Designing a nanobody against a WYL domain protein

The site on this WYL domain protein from Bacillales poses a mixed chemical problem. Aromatic and other nonpolar side chains lie among acidic and basic ones, spread over helices, strands and loops. A binder has to cover the nonpolar surface without stranding nearby charges away from water or a partner. Every structure here is a model, and every gain or loss in binding is a prediction rather than a measurement.

Target sequence: MEATGTSRAEVRVNETPRTPLVLKIEPTGAYRIVDEFKEEDISKQEDGSFRVTSDMPSGEWLYQYLLSYGDLLEVIEPVSVRLEMRNRTTKMAEKYFR

Starting nanobody: QVQLVESGGGLVQAGDSLRLSCAASGRTSSLKGMAWFRQAPGKEREFVAAIDARRGLPYYADSVRGRFTISKDNAKNTVNLRMNSLKSEDTAIYYCAAAERFYPGEILDTEFYDYWGQGTQVTVSS

Backbone model:
């Protein structure tokens, strides 16, 4: 059954906007990325870090997920997500400088 | 082969709380993620919350963040959804879902989940 509600009201109801991400993950994060990303989306780099690509849903939960990696993850692209991560991590760091 | 059975639905007033439970049975050790979806009359099934079974990390739709809490009880093989400050907009059939993998980029997609329960009705009257 197509579960779309009224045909006119909301065609994309279950689709959250997606953001294509490029992530850099430190070697110590490898144990986690093999479970959370498809193998074809993970590339080991010459410095031992991992480049991960993923088209992830946008929203507050995205930042909760990215921050769950602590300092093992860096958002390379897009710039908008990278800047928001900078904003949030700056606020976090400020709590510890007093 | 996993079976999921939801419980805890019912009729409540706006502002009330409810707790839904989803009991998993069968080959549950293969499950890496569990989630709740809901479907209001005339609408598509929409994501509510998910939990990474290994790390216990929860994820929420923006519409329920701060009001709903997903949690997992490993001893009972159950996933719970505590729903506080219920609104009429929360009226729906709530479905439990489970997957043998947990790819955060795909948790909102109903096709990602391998197993589904039959649903439990939640009705919030004003």
């Amino acid at each position: 059954m197509e579960a779309t509600g009224t045909s006119r009201a909301e065609v994309r109801v279950n689709e959250t906007p997606r953001t294509p991400l490029v992530l850099k993950i430190e070697p110590t994060g490898a144990y986690r990325i093999v479970d959370e990303f498809k193998e074809e989306d993970i590339s080991k780099q010459e410095d031992g870090s991992f480049r991960v690509t993923s088209d992830m849903p946008s929203g507050e939960w995205l930042y909760q997920y990215l921050l769950s990696y602590g300092d093992l993850l860096e958002v390379i692209e897009p710039v908008s997500v990278r800047l928001e991560m900078r904003n949030r991590t700056t606020k976090m760091a400020e709590k510890y400088f007093r | 082969q996993v079976q999921l059975v939801e419980s805890g639905g019912g009729l409540v007033q706006a502002g009330d709380s409810l707790r839904l439970s989803c009991a998993a049975s069968g080959r549950t050790s293969s499950l890496k993620g569990m989630a709740w979806f809901r479907q209001a009359p005339g609408k598509e099934r929409e994501f509510v919350a998910a939990i990474d079974a290994r790390r216990g990390l929860p994820y929420y739709a923006d519409s329920v963040r701060g009001r709903f809490t997903i949690s997992k009880d490993n001893a009972k093989n159950t996933v719970n959804l505590r729903m506080n400050s219920l609104k009429s907009e929360d009226t729906a059939i709530y479905y439990c879902a489970a997957a043998e993998r947990f790819y955060p980029g795909e948790i909102l997609d109903t096709e990602f989940y391998d197993y589904w329960g039959q649903g439990t009705q939640v009705t919030v009257s004003s």

Residues are numbered sequentially along each chain, not by an antibody scheme. At the start, the binder's CDR2 faces the helical part of the site, while its CDR3 reaches from the target's Glu36 and Trp61 across to Arg18. Each variant is built on, and compared with, the best design so far.

1. P104W is disfavored by the calculation. The binder's Pro104, in CDR3, rests against the target's Glu36, Trp61 and Tyr65, whereas the tryptophan variant cannot be placed reliably on the target. The indole may be too large, or the loop may need proline's backbone constraint. Proline stays.

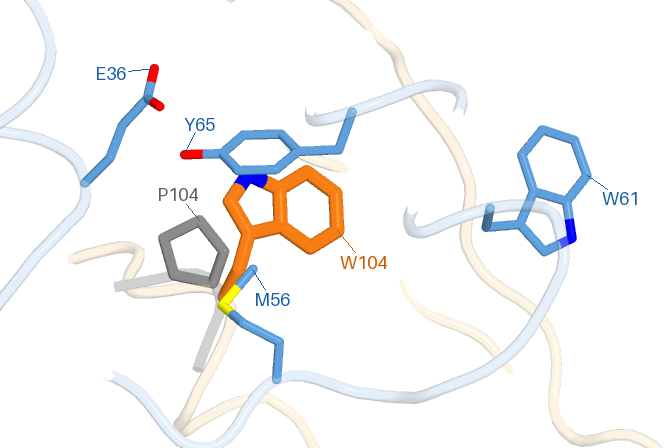
P104W is shown with the old side chain gray, the new one orange and the target's Glu36, Met56, Trp61 and Tyr65 blue. Each close-up shows one of several predicted models, with close polar atoms joined by dashes; the text goes by what most predictions agree on, which may be fewer bonds.

2. Y103R comes out ahead in the prediction and is carried forward. The CDR3 tyrosine touches the target's Glu36, Phe37 and Lys38, and arginine keeps Glu36 and Lys38. The neighboring Pro104 now reaches the target's Phe37 and Met56, although the binder's Glu106 loses its salt bridge to the target's Lys38. Better seating of the proline may explain the gain, perhaps helped by a positive charge near Glu36.

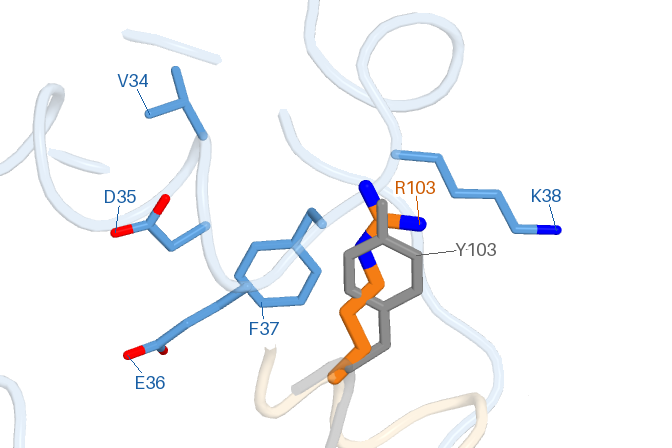
Y103R is shown beside the target's Glu36, Phe37 and Lys38.

3. For P104S, the predicted effect is strongly negative. Proline now contacts the target's Glu36, Phe37, Met56, Trp61 and Tyr65, and serine leaves no dependable binding arrangement. Since a small side chain fares badly as well as a large one, proline probably supplies both a close nonpolar fit and a defined loop shape. It is retained.

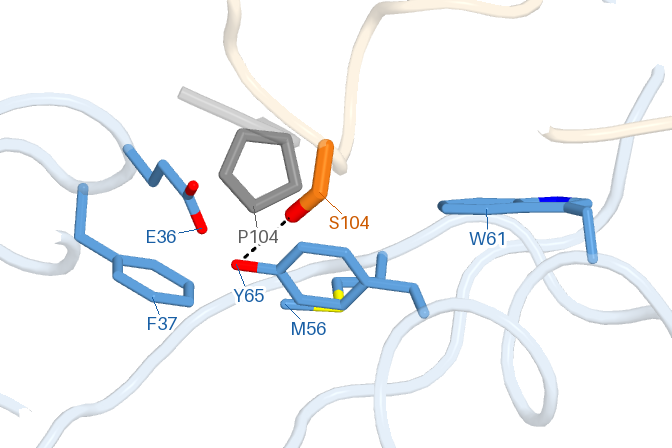
P104S is shown among the target's Glu36, Phe37, Met56, Trp61 and Tyr65.

4. E100K makes essentially no difference in the prediction. Neither side chain at this CDR3 position holds a contact with the target, which may be why reversing the charge matters so little. The salt bridge from the binder's Glu106 to the target's Lys38 returns without a clear benefit, and the replacement is not kept.

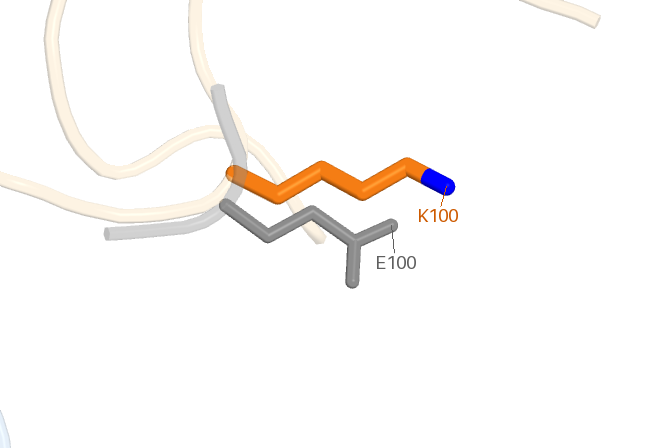
E100K is shown, with no target residue near enough to draw.

5. K32Y/F102V comes out behind in the prediction and is dropped. The binder's Lys32, in CDR1, forms a salt bridge with the target's Asp35, and its Phe102, in CDR3, leans on the target's Tyr65. Neither new residue maintains a contact, the binder shifts, and Arg103 takes over the target's Phe37 from Pro104. Losing either the charge pair or the aromatic contact could be responsible.

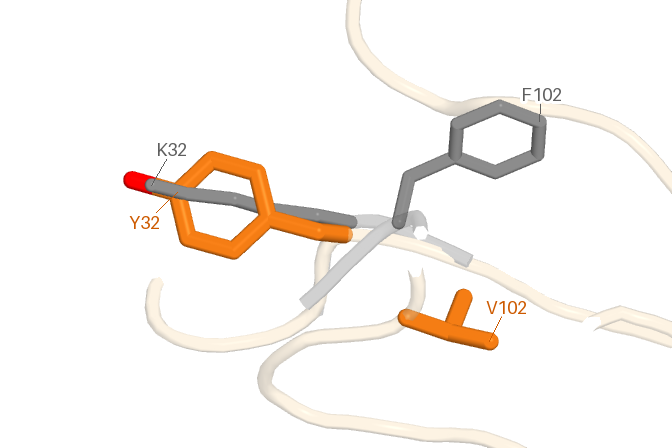
K32Y/F102V is shown with the old binder laid onto the new pose and no target residue near enough to draw.

6. G105A/F112H is favored by the calculation, and both CDR3 replacements are kept. Alanine preserves the hydrogen bond from the backbone at 105 to the target's strand residue Arg18, while position 112 has no lasting target contact before or after. The contacts do not explain the gain. Alanine may stiffen the loop, but its effect cannot be separated from the histidine's.

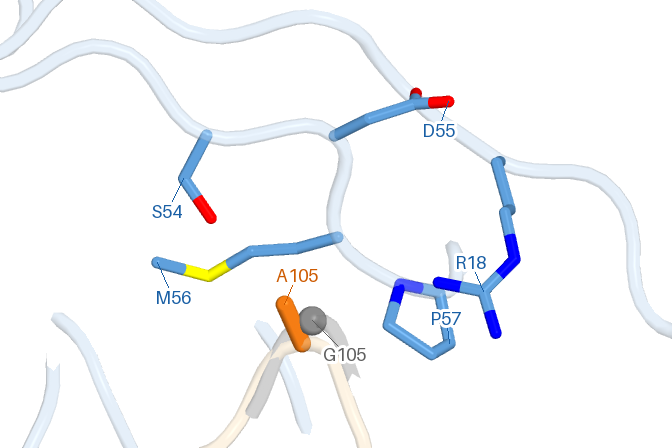
G105A is shown near the target's Arg18, Asp55, Met56 and Pro57.

7. With Y59F, the predicted effect is neutral. Both rings at this CDR2 position lie against the target's helical Trp61 and Tyr65, suggesting that the hydroxyl adds little at this stage. Tyrosine remains.

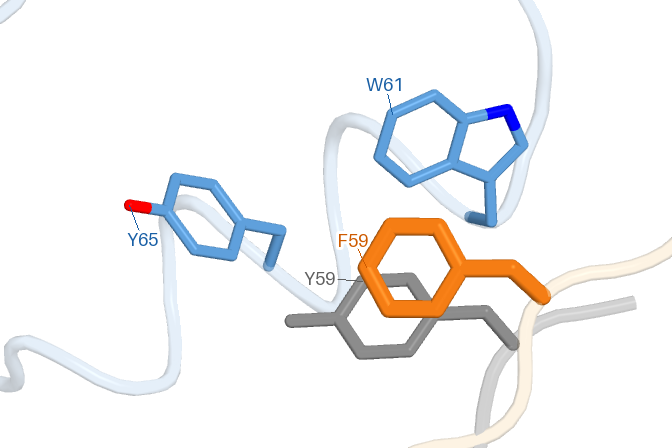
Y59F is shown against the target's Trp61 and Tyr65.

8. L108F has a positive predicted effect and joins the best design so far. The CDR3 leucine touches the target's Thr16 and Pro57, and phenylalanine keeps both while extending to Trp61. The binder's Tyr59 also gains the target's Gln64. The larger, flat side chain plausibly covers nonpolar surface that leucine cannot reach.

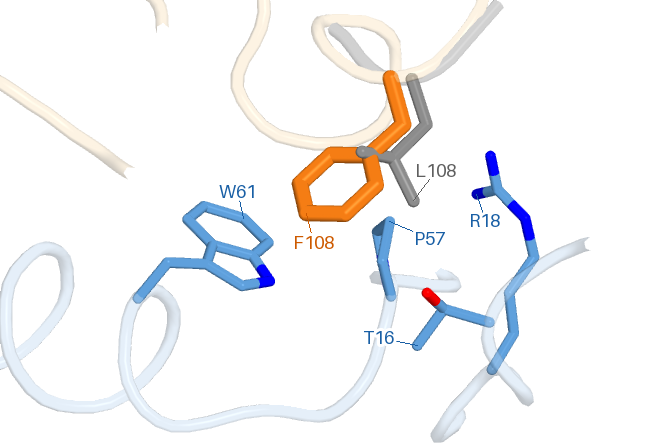
L108F is shown with the target's Thr16, Arg18, Pro57 and Trp61.

9. The calculation favors G33A/M34V, and the pair is carried forward. Neither CDR1 position engages the target, before or after, but the binder's Phe102 gains contact with the target's Glu36 and Tyr65. The effect is presumably indirect, perhaps through internal packing that positions CDR3, and cannot be assigned to either replacement alone.

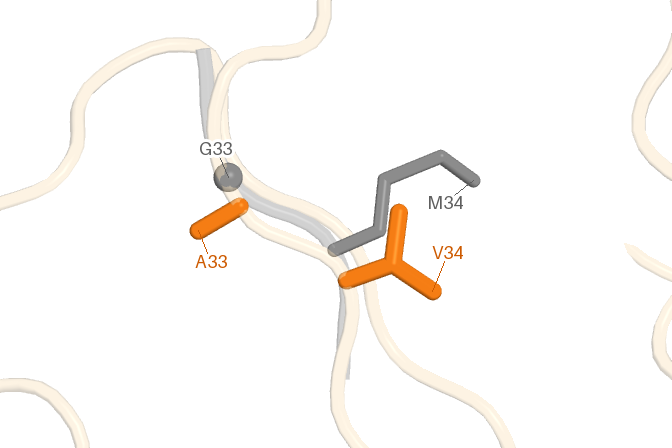
G33A/M34V is shown, with no target residue close enough to include.

10. R103G/P104Y falls far behind in the prediction and is discarded. Glycine only grazes the target's Glu36, which arginine lies against. Tyrosine gives up proline's contacts with the target's Glu36 and Phe37, reaching instead to Pro57 and Leu62 and hydrogen bonding to their backbone. The binder's framework residues Asp62 and Arg65 also lose their hold on the target's Glu60. New hydrogen bonds apparently cannot offset this disruption, though either replacement may contribute to it.

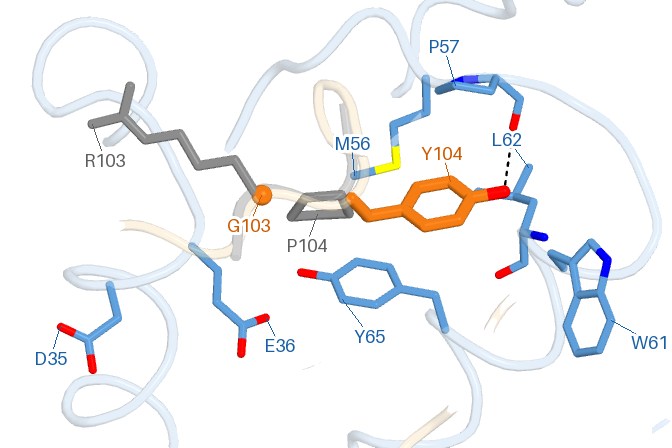
R103G/P104Y is shown with the target's Glu36, Met56, Pro57, Trp61, Leu62 and Tyr65.

11. D52N/A105G is strongly disfavored by the calculation. The binder's Asp52, in CDR2, sits near the like charge of the target's Glu36, so a neutral asparagine might seem helpful, yet it makes only marginal contact. Glycine keeps the backbone bond to the target's Arg18. Elsewhere, the binder's Tyr59 and Ile107 lose the target's Trp61, and its Phe102 loses Tyr65. A looser CDR3 or an altered CDR2 could be the cause, and neither replacement is kept.

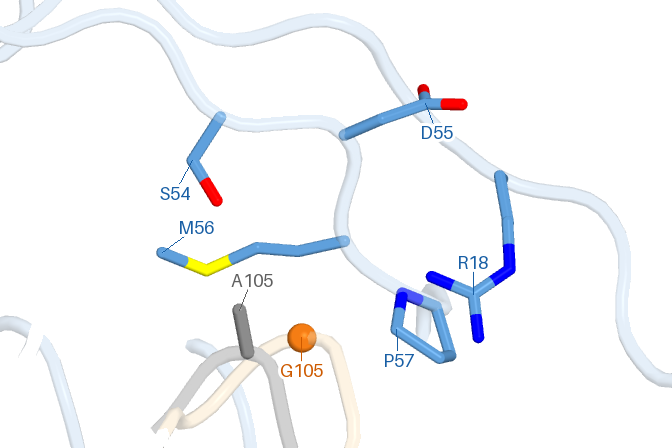
A105G is shown near the target's Arg18, Ser54, Asp55, Met56 and Pro57.

12. The predicted effect of Y59L/R103N is large and negative, so both are dropped. Leucine still touches the target's Trp61 and Tyr65 but lacks tyrosine's contact with Gln64. Asparagine merely brushes the target's Glu36 and Lys38, removing arginine's like-charge approach to Lys38 but also its close fit against Glu36. Both side chains are shorter and probably cover the site less well, though their shares of the loss are unknown.

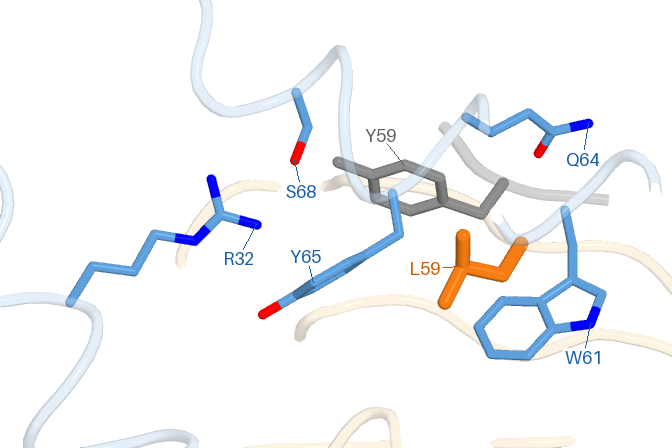
Y59L is shown with the target's Trp61, Gln64 and Tyr65.

13. R55N/F102Y comes out far behind in the prediction and is not kept. The binder's Arg55, in CDR2, lies along the target's Arg32 despite their like charges and forms a salt bridge with Glu36. Asparagine does neither, although the binder's Arg54 picks up the bridge. Tyrosine at 102 retains phenylalanine's contacts with the target's Glu36 and Tyr65. Losing Arg55 is the more visible change, but the added hydroxyl may also carry a cost.

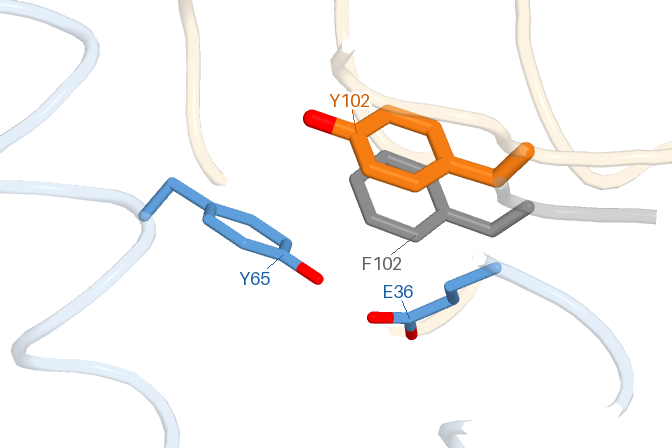
F102Y is shown beside the target's Glu36 and Tyr65.

14. R54L/I107L is favored by the calculation and becomes the best design so far. Leucine at 54, in CDR2, gives up arginine's salt bridge to the target's Asp35 and makes no lasting contact. Leucine at 107, in CDR3, touches the target's Trp61, as isoleucine does. The contacts leave the gain unexplained, but in this combination the salt bridge is dispensable, possibly because water competes well for exposed charges.

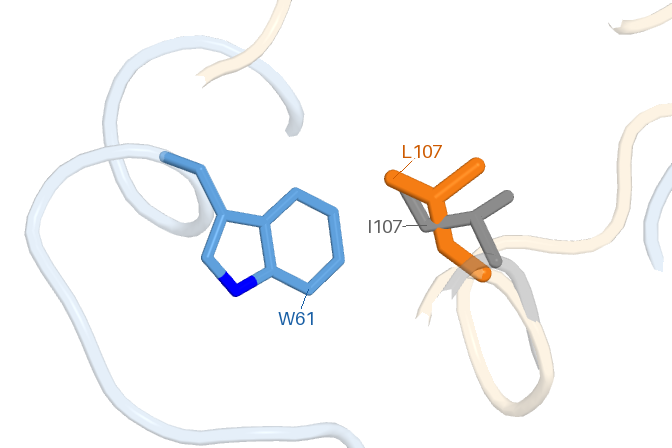
I107L is shown against the target's Trp61.

15. Y59E has a strongly negative predicted effect, and tyrosine is retained. Glutamate keeps contact with the target's Trp61 but loses Gln64 and Tyr65. The binder's Asp62 also parts from the target's Gly59 and Glu60, and its Asp109 loses the salt bridge to the target's Arg18. A carboxylate is costly to bury against aromatic rings, and the similar showing of tyrosine and phenylalanine suggests that a ring is what suits this position.

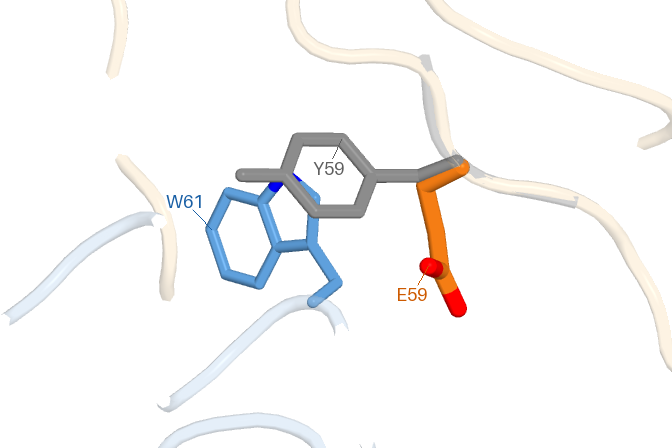
Y59E is shown near the target's Trp61, with the old binder laid onto the new pose.

16. The calculation heavily disfavors F102Y/A105S, and neither replacement is adopted. Tyrosine again keeps the contacts with the target's Glu36 and Tyr65, while serine preserves the backbone bond to the target's Arg18 and adds contact with Met56. However, the binder's Tyr59 and Asp62 lose the target's Gln64 and Gly59, respectively. Either new hydroxyl may be shielded from water without finding a partner. F102Y now features in two poor predictions, but never alone.

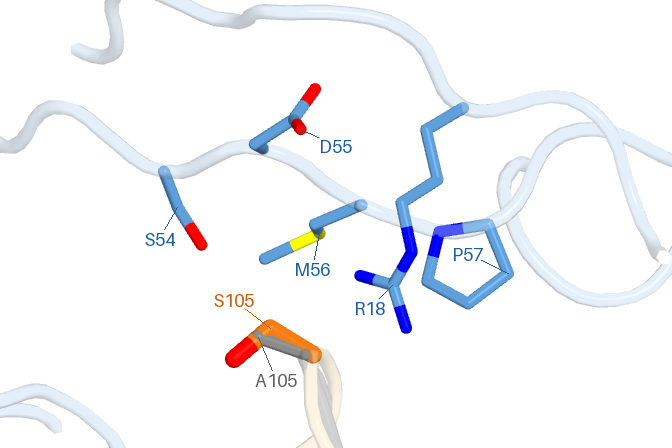
A105S is shown near the target's Arg18, Asp55, Met56 and Pro57.

17. L107W ends up far behind in the prediction, so leucine stays. Tryptophan still meets the target's Trp61, but the binder's Pro104 loses the target's Phe37 and its Asp62 loses Gly59. The bulky indole probably nudges the binder out of its fit, where leucine and isoleucine can both be accommodated.

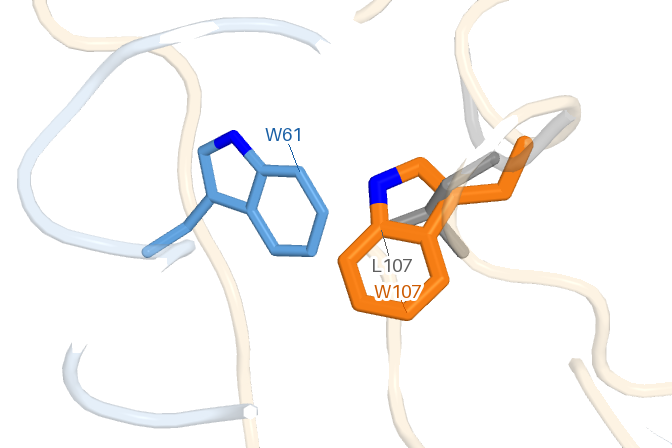
L107W is shown beside the target's Trp61, with the old binder laid onto the new pose.

The best design overall is variant 14, which carries G33A/M34V/R54L/Y103R/G105A/I107L/L108F/F112H. It comes out far ahead of the starting nanobody in the prediction, and its interface is modelled with confidence.

Final sequence: QVQLVESGGGLVQAGDSLRLSCAASGRTSSLKAVAWFRQAPGKEREFVAAIDALRGLPYYADSVRGRFTISKDNAKNTVNLRMNSLKSEDTAIYYCAAAERFRPAELFDTEHYDYWGQGTQVTVSS

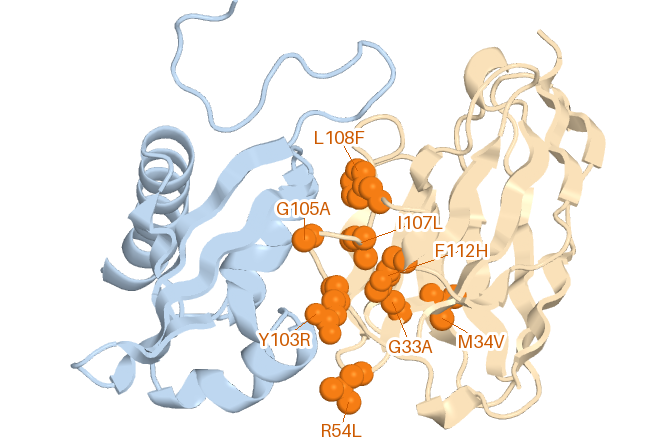
The final complex is shown with the target pale blue, the binder pale orange and the side chains that differ from the start as orange spheres.

The predictions favor a binder that closely covers the target's Trp61 and Tyr65 and the nonpolar surface beside them. On the binder, this means proline at 104, an aromatic ring at 59, phenylalanine at 108 and a medium-sized aliphatic residue at 107. Arginine is preferred to tyrosine at 103, although it holds no steady contact in the final model. Phenylalanine at 102 and alanine at 105 also belong to the favored arrangement, on the weaker evidence of paired replacements.

Around this core, the modelled salt bridges join the binder's Arg55, Glu106 and Asp109 to the target's Glu36, Lys38 and Arg18, respectively. The binder's backbone at 105 also bonds to Arg18, and its framework residues Asp62 and Arg65 meet the target's Glu60. The predictions argue against replacing Pro104, putting an acid at 59 or adding tryptophan's bulk at 107. More tentatively, they disfavor shortening the side chains at 55 and 103 or adding hydroxyls at 102 and 105.